Biochemist: The target is a DUF2267 domain-containing protein from Cyanobacteriota, and the binder is a nanobody.
Target sequence: MAGVTINDSQKDFLEQIMQKANFPDIYDARDTTVVVFRTMRDMMTTEASDRIEAAFSNDGIAKLWRDDNVIVRLLSRLRPPLKIESEVFMRRIAQEASVPKDVTPQGVVIAVFSTVRDELPSDIVKEISGYLPEGIKILWEQL
Starting binder sequence: QVQLQESGGGLVQPGGSLRLSCAASGTILSDFLNGWYRQAPGKERELVASIISFDSTKYAESVEGRFTISRDNVKNTLYLQMNSLKPEDTAMYYCRDFLRGSWGQGTQVTVSS

Here is the predicted structure of the unmutated complex.
């Protein structure tokens, strides 16, 4: 019960993702969004991830991006960003998210990307493009 | 061996039309992130058209309004409808699966009188 609540500042963002990706409920949308954000962060330095977090004007979305494990984040400063192929990026989301039968990993990524881009400054959107694998970058840039 | 196969190229007069197809023989294209590139002699490959969902297509400025990318989900086949062809459209055309990074072997399109 505690720690499962979606606060009001996250609700509109997650409802858009739920609608775009055809999730049956907002908690599945939230959990899958966190997986997408984690997969993106794994390809960035901690400094870059912190910059992106700070660029959200909506603190609720910033918390979704951060994934709230401060100790792991500090330790990850010693780990270099992952270099993975576009297929591996998508496979990680497919394996780590409990995607309902009528929802696809592609539809999830499209929904999350299109919604989060609206919440970030254009210079940050351009910076993010540089971290993504080529096929995922094309998706990010064309939304 | 070869995962993607383009077809439908040929010789056509200016103003004519061609429809290119891209299918994987025994292999299924990714559900999304497909595109068409072209390469004229002496030039680098350029992205001509891409599709990332049923609602999201993009075209190079030089072909916008004349070319249409589409996908048949039942056949898992990518198409490029090319209308109002010009001599500068002469090139080898390649389909690509962006997720896998796969290329087809290409189909030649030649536009000449």
């Amino acid at each position: 019960m505690a720690g499962v609540t979606i606060n009001d500042s996250q609700k509109d963002f997650l409802e858009q993702i739920m609608q775009k990706a055809n999730f049956p409920d907002i908690y599945d949308a939230r959990d899958t969004t966190v997986v997408v954000f984690r997969t993106m962060r794994d390809m960035m330095t901690t400094e870059a991830s912190d910059r992106i977090e700070a660029a959200f004007s909506n603190d609720g979305i910033a918390k979704l991006w951060r994934d709230d494990n401060v100790i792991v984040r500090l330790l990850s400063r010693l780990r270099p960003p992952l270099k993975i192929e576009s297929e591996v990026f998508m496979r990680r989301i497919a394996q780590e998210a409990s995607v309902p039968k009528d929802v696809t990993p592609q539809g999830v990524v499209i929904a999350v990307f299109s919604t989060v881009r609206d919440e970030l400054p254009s210079d940050i959107v351009k910076e993010i493009s540089g971290y993504l694998p080529e096929g995922i970058k094309i998706l990010w840039e064309q939304l | 061996q070869v995962q993607l196969q383009e077809s439908g190229g040929g010789l056509v007069q200016p103003g004519g039309s061609l429809r290119l197809s891209c299918a994987a023989s025994g292999t299924i294209l990714s559900d999304f992130l497909n595109g068409w590139y072209r390469q004229a002699p002496g030039k680098e490959r350029e992205l001509v058209a891409s599709i990332i969902s049923f609602d999201s297509t993009k075209y190079a400025e030089s072909v916008e309004g004349r070319f249409t990318i589409s996908r048949d989900n039942v056949k898992n086949t990518l198409y490029l409808q090319m209308n109002s062809l010009k001599p500068e459209d002469t090139a080898m055309y390649y389909c690509r699966d962006f997720l896998r990074g796969s290329w087809g072997q290409g189909t030649q399109v030649t536009v000449s009188s």
Every structure and every verdict on binding here is a computed prediction, with no experiment behind it. Numbering simply runs along each chain as shown. First, F32 in the binder's CDR1 loop, which packs against the target's M90 and Q106. Had the designers chosen F32R, would the binder have held onto the target more firmly?

Structural biologist: No, less firmly, by prediction. R32 leaves M90 and Q106 and makes only slight contact with the target's I110. Probably a charged side chain gains little beside greasy residues like these. The working design keeps F32.

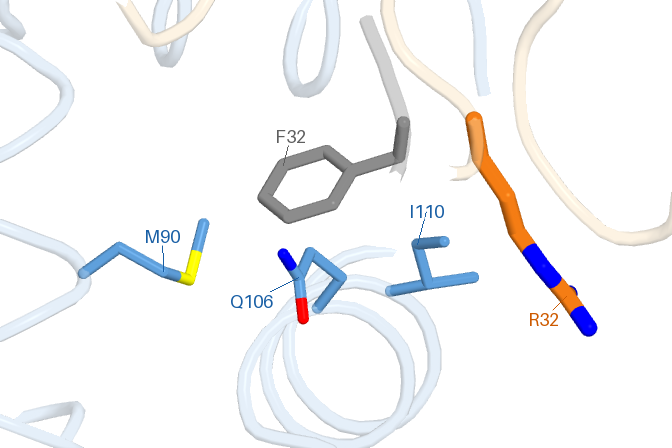
Close-up of F32R, with the old side chain in gray, the new one in orange and the target's M90, Q106 and I110 in blue. Only one of the repeated predictions is pictured each time, with dashes for its possible hydrogen bonds; some don't hold up in repeat predictions, and the text doesn't count them.

Biochemist: Same position, same starting contacts with M90 and Q106, but a small, polar, uncharged residue. Does F32N make the binder–target association less stable?

Structural biologist: No, the predicted stability is about the same. N32 gives up the packing, but its backbone hydrogen-bonds to the target's Q106, as does the backbone of the binder's D31 next door. Those polar contacts may offset the lost packing. With no clear gain, F32 stays.

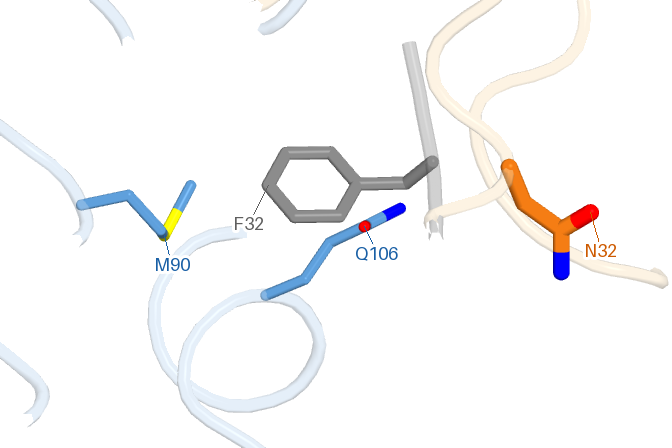
Close-up of F32N, showing the target's M90 and Q106.

Biochemist: Next door in CDR1, L33 packs on the target's L139. If we make L33P, do we lose affinity?

Structural biologist: No, the model expects us to gain it. P33 itself only grazes L139, so the benefit seems to come from its neighbor: F32 lets go of Q106 and now packs on the target's G135 and I136. K58 in CDR2 loses its packing on Q142. Proline is rigid, so it may hold the loop in a shape that suits F32, though that is a guess. P33 joins the working design.

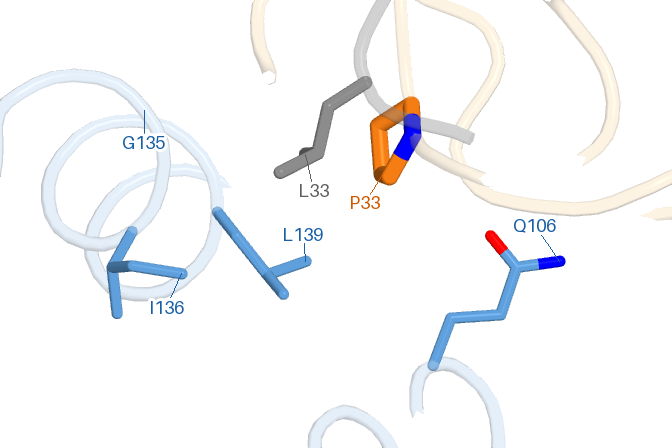
Close-up of L33P, showing the target's Q106, G135, I136 and L139.

Biochemist: So we carry P33 forward. Now CDR3, where R100 forms a salt bridge with the target's E87. Had the designers chosen R100P, would the binder have held on more firmly?

Structural biologist: No, far less firmly, according to the prediction. The model can't settle on a placement for P100, so there are no new contacts to describe. Proline carries no charge, so the salt bridge to E87 is gone, which is a likely part of the damage. R100 stays.

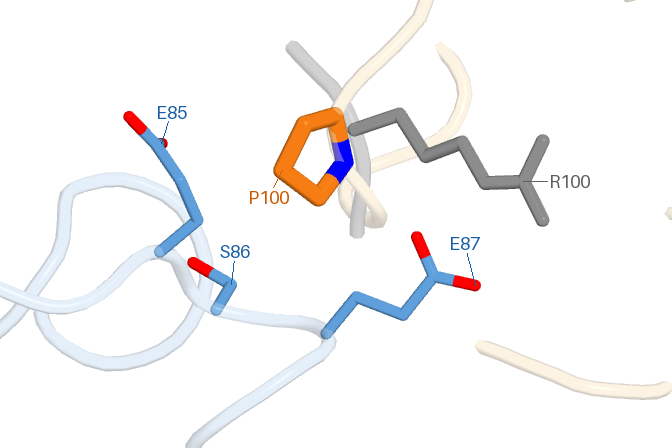
Close-up of R100P, showing the target's E85, S86 and E87.

Biochemist: Beside it in CDR3, L99 packs on the target's S86 and E87. Does L99N make the association less stable?

Structural biologist: Yes, much less stable in the model. N99 has no reliable position either. Asparagine is polar and offers less greasy surface than leucine, so weaker packing is the plausible reason. The working design keeps L99.

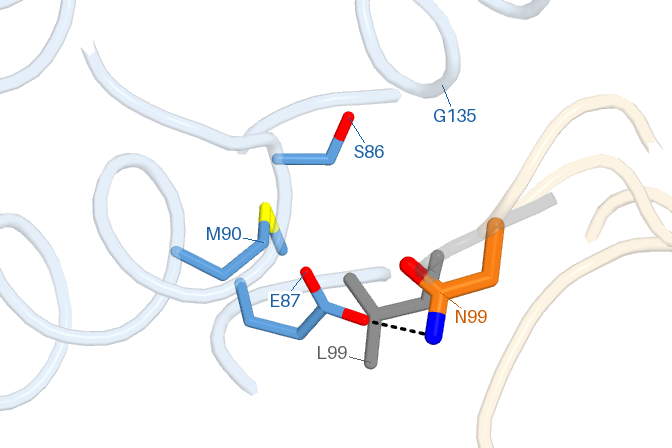
Close-up of L99N, showing the target's S86, E87, M90 and G135.

Biochemist: Back to F32, which in the working design packs on the target's M90, G135, I136 and L139. If we make F32E, do we lose affinity?

Structural biologist: Yes, predicted affinity falls a long way. E32 has only a weak brush with Q106. P33 picks up packing on L139, but L99 loses its hold on S86 and E87. A negative charge is a poor replacement for a greasy ring among mostly greasy neighbors, which is probably the root of it. F32 stays.

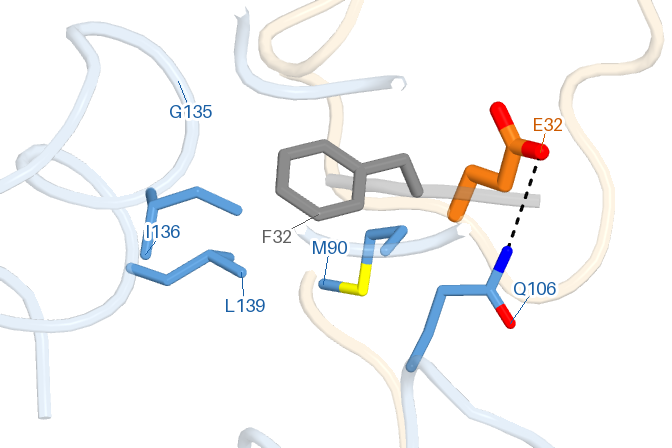
Close-up of F32E, showing the target's M90, Q106, G135, I136 and L139.

Biochemist: Then keep the position greasy but drop the ring. F32 still has those contacts with M90, G135, I136 and L139. Had the designers chosen F32I, would the binder have held onto the target more firmly?

Structural biologist: No, far less firmly, the model says. It finds no dependable placement for I32. Isoleucine is greasy but smaller and not aromatic, so greasiness alone doesn't seem to be enough here. We keep F32.

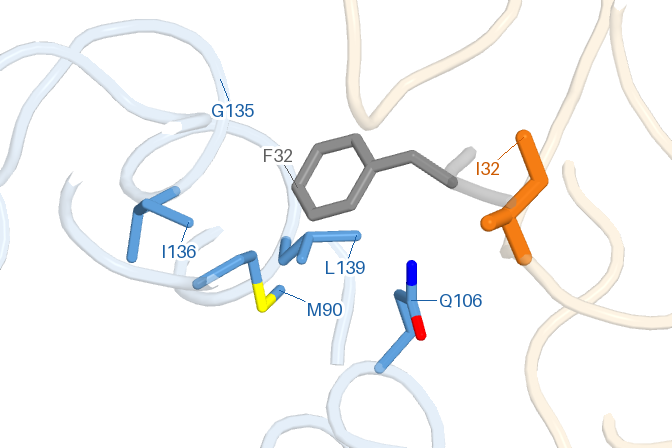
Close-up of F32I, showing the target's M90, Q106, G135, I136 and L139.

Biochemist: Let's return to R100 and its salt bridge with the target's E87, this time reversing the charge. Does R100D make the association less stable?

Structural biologist: Yes, it's predicted to be less stable, though the drop is smaller than for R100P. D100 sits close to E87, and two negative charges repel, which fits the loss. The contacts don't tell us why proline does more harm than aspartate. R100 stays in the working design.

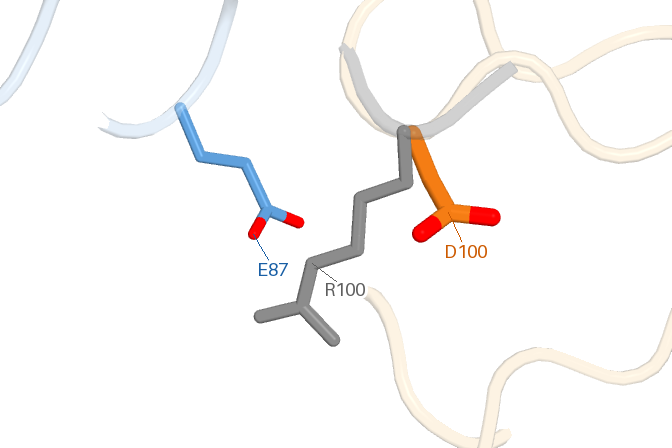
Close-up of R100D, showing the target's E87.

Biochemist: One more greasy option at 32, where the phenylalanine packs on M90, G135, I136 and L139. If we make F32L, do we lose affinity?

Structural biologist: Yes, the expected affinity falls sharply. As with isoleucine, the model gives L32 no trustworthy position. Leucine also lacks the ring, so the same inference holds: this pocket of contacts seems to need the aromatic side chain. F32 remains.

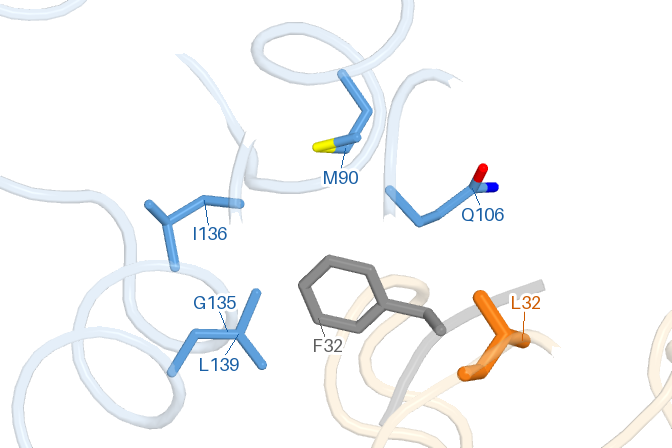
Close-up of F32L, showing the target's M90, Q106, G135, I136 and L139.

Biochemist: Its neighbor D31, also in CDR1, makes only marginal contact with the target's Q106. Had the designers chosen D31T, would the binder have held on more firmly?

Structural biologist: No, about as firmly as before, by prediction. T31 touches Q106 just as lightly. Elsewhere K58 regains packing on Q142, while F32 loses its packing on L139. A side chain that does so little can probably be exchanged at little cost. The mutant isn't carried forward, so D31 stays.

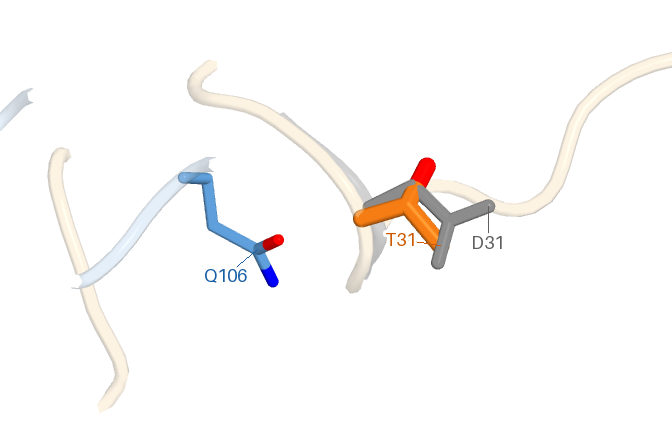
Close-up of D31T, showing the target's Q106.

Biochemist: F54 is in CDR2 and has no lasting contact with the target. Does F54S make the association less stable?

Structural biologist: No, the association becomes more stable in the model. S54 doesn't reach the target either, so the changes are all elsewhere: D31's backbone hydrogen-bonds to Q106, F32 adds packing on S86, and P33 adds packing on I138, while L99 loses S86. The contacts don't show how a swap at 54 brings this about. S54 joins P33 in the working design.

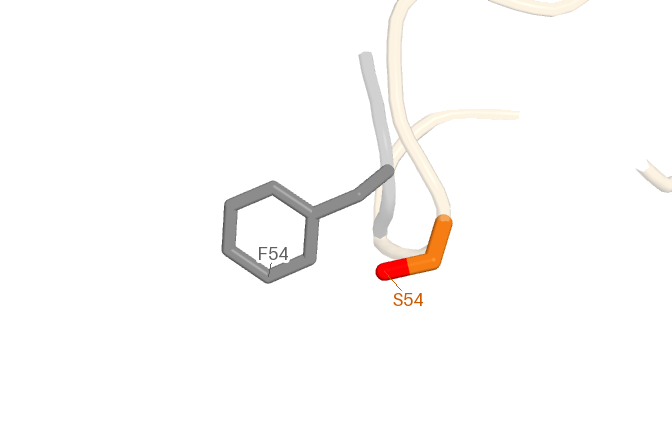
Close-up of F54S, with the old binder laid onto the new pose and no target residue close enough to be drawn.

Biochemist: Also in CDR2, S50 packs on the target's I138 and hydrogen-bonds to Q142 through both its backbone and its side chain. If we make S50A, do we lose affinity?

Structural biologist: Yes, and the predicted loss is large. A50 keeps no steady contact with the target. Other contacts go too: P33 with I138, the backbone of S56 with Q142, and F98 with E134. Alanine has no hydroxyl, so its side chain can't make the hydrogen bond to Q142, and that may be where the trouble starts. S50 stays.

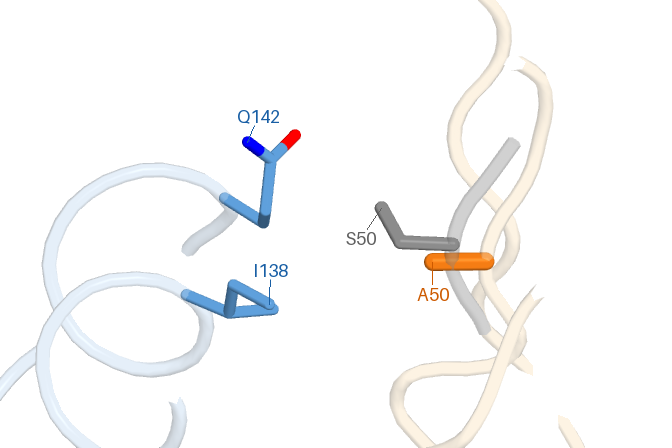
Close-up of S50A, showing the target's I138 and Q142.

Biochemist: Two places along, I52 packs on the target's I138, L139, Q142 and L143. Had the designers chosen I52L, would the binder have held onto the target more firmly?

Structural biologist: No, far less firmly in the prediction. L52 still packs on Q142 but loses the three greasy residues, and a new hydrogen bond from S53 to Q106 doesn't make up for it. Leucine is as greasy as isoleucine but shaped differently, so shape seems to matter. I52 stays.

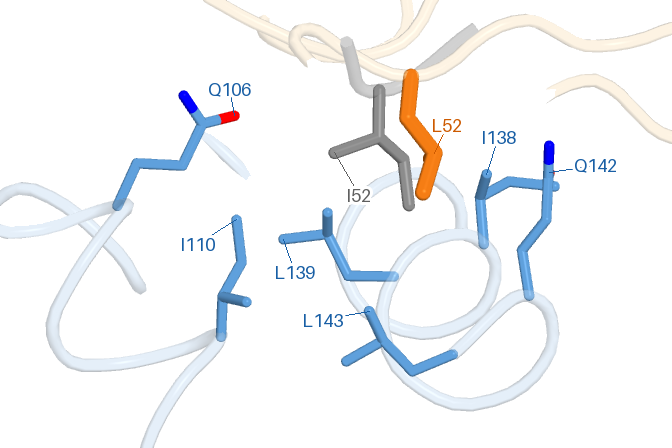
Close-up of I52L, showing the target's Q106, I110, I138, L139, Q142 and L143.

Biochemist: Now something closer to isoleucine in shape but more polar, at the same spot against I138, L139, Q142 and L143. Does I52T make the association less stable?

Structural biologist: Yes, much less stable, the model predicts. T52 also keeps only Q142, and S50 loses its packing on I138. Threonine is smaller and more polar, so it likely has less to offer the greasy residues. We keep I52.

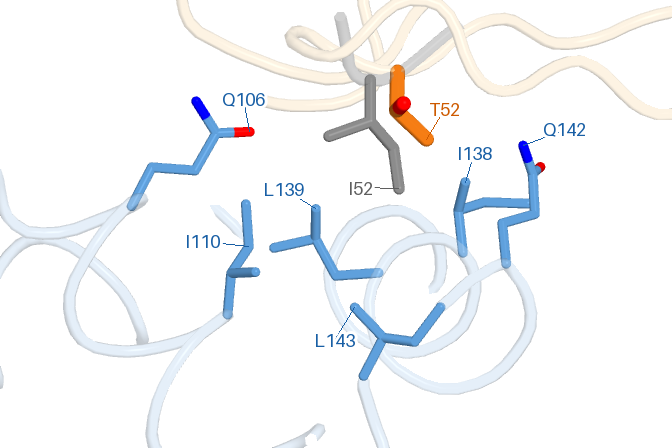
Close-up of I52T, showing the target's Q106, I110, I138, L139, Q142 and L143.

Biochemist: At 32 again, F32 now packs on S86, M90, G135, I136 and L139. If we make F32M, do we lose affinity?

Structural biologist: Yes, affinity is predicted to fall, though less steeply than with isoleucine or leucine. M32 holds M90, G135 and I136 but drops S86 and L139. D31's backbone bond to Q106 and S50's packing on I138 also go. Methionine is long and greasy but has no ring, which would explain a partial fit. F32 stays.

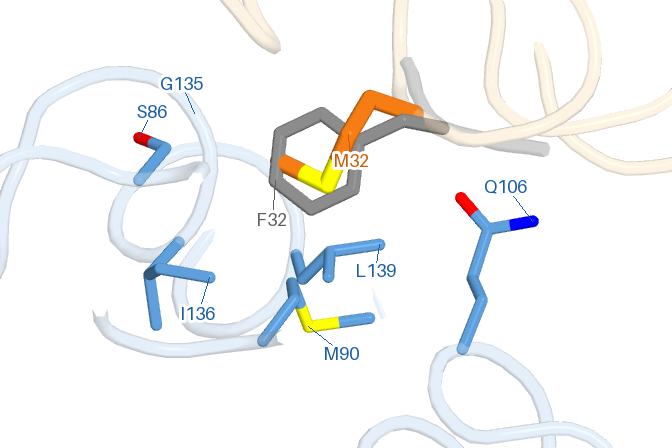
Close-up of F32M, showing the target's S86, M90, Q106, G135, I136 and L139.

Biochemist: Which design comes out best overall?

Structural biologist: The one with L33P/F54S, predicted to bind far better than the start.
Final binder sequence: QVQLQESGGGLVQPGGSLRLSCAASGTILSDFPNGWYRQAPGKERELVASIISSDSTKYAESVEGRFTISRDNVKNTLYLQMNSLKPEDTAMYYCRDFLRGSWGQGTQVTVSS

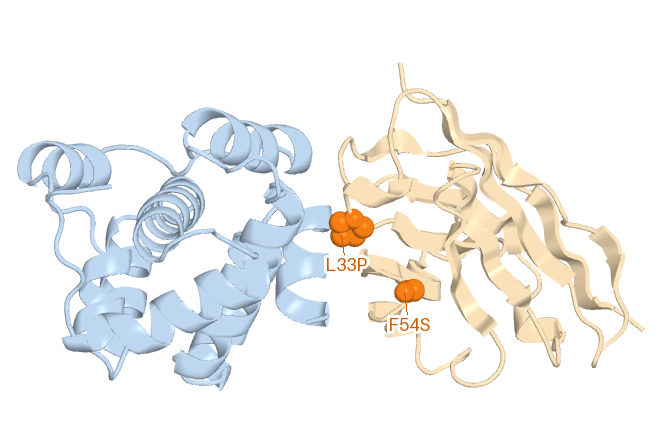
The whole final complex, with the target in pale blue, the binder in pale orange and the side chains that differ from the start as orange spheres.

Biochemist: So what does this target want from a binder?

Structural biologist: The predictions favor a greasy center with polar and charged anchors around it. At 32 they favor phenylalanine, against M90, G135, I136 and L139. With P33 in place, glutamate, isoleucine, leucine and methionine all do worse; asparagine came out level, but only in the starting design. At 52 they favor isoleucine, since both leucine and threonine lose the greasy contacts.

Biochemist: And the anchors?

Structural biologist: Serine at 50, for Q142, and arginine at 100, opposite E87, where a negative charge or a proline is best avoided. Leucine suits 99 better than asparagine. R96, which pairs with E134, and F98, which packs on I138, look useful but were never varied. Proline at 33 and serine at 54 are both favored over the original residues, though the reason at 54 remains open. Position 31 seems tolerant, at least of threonine.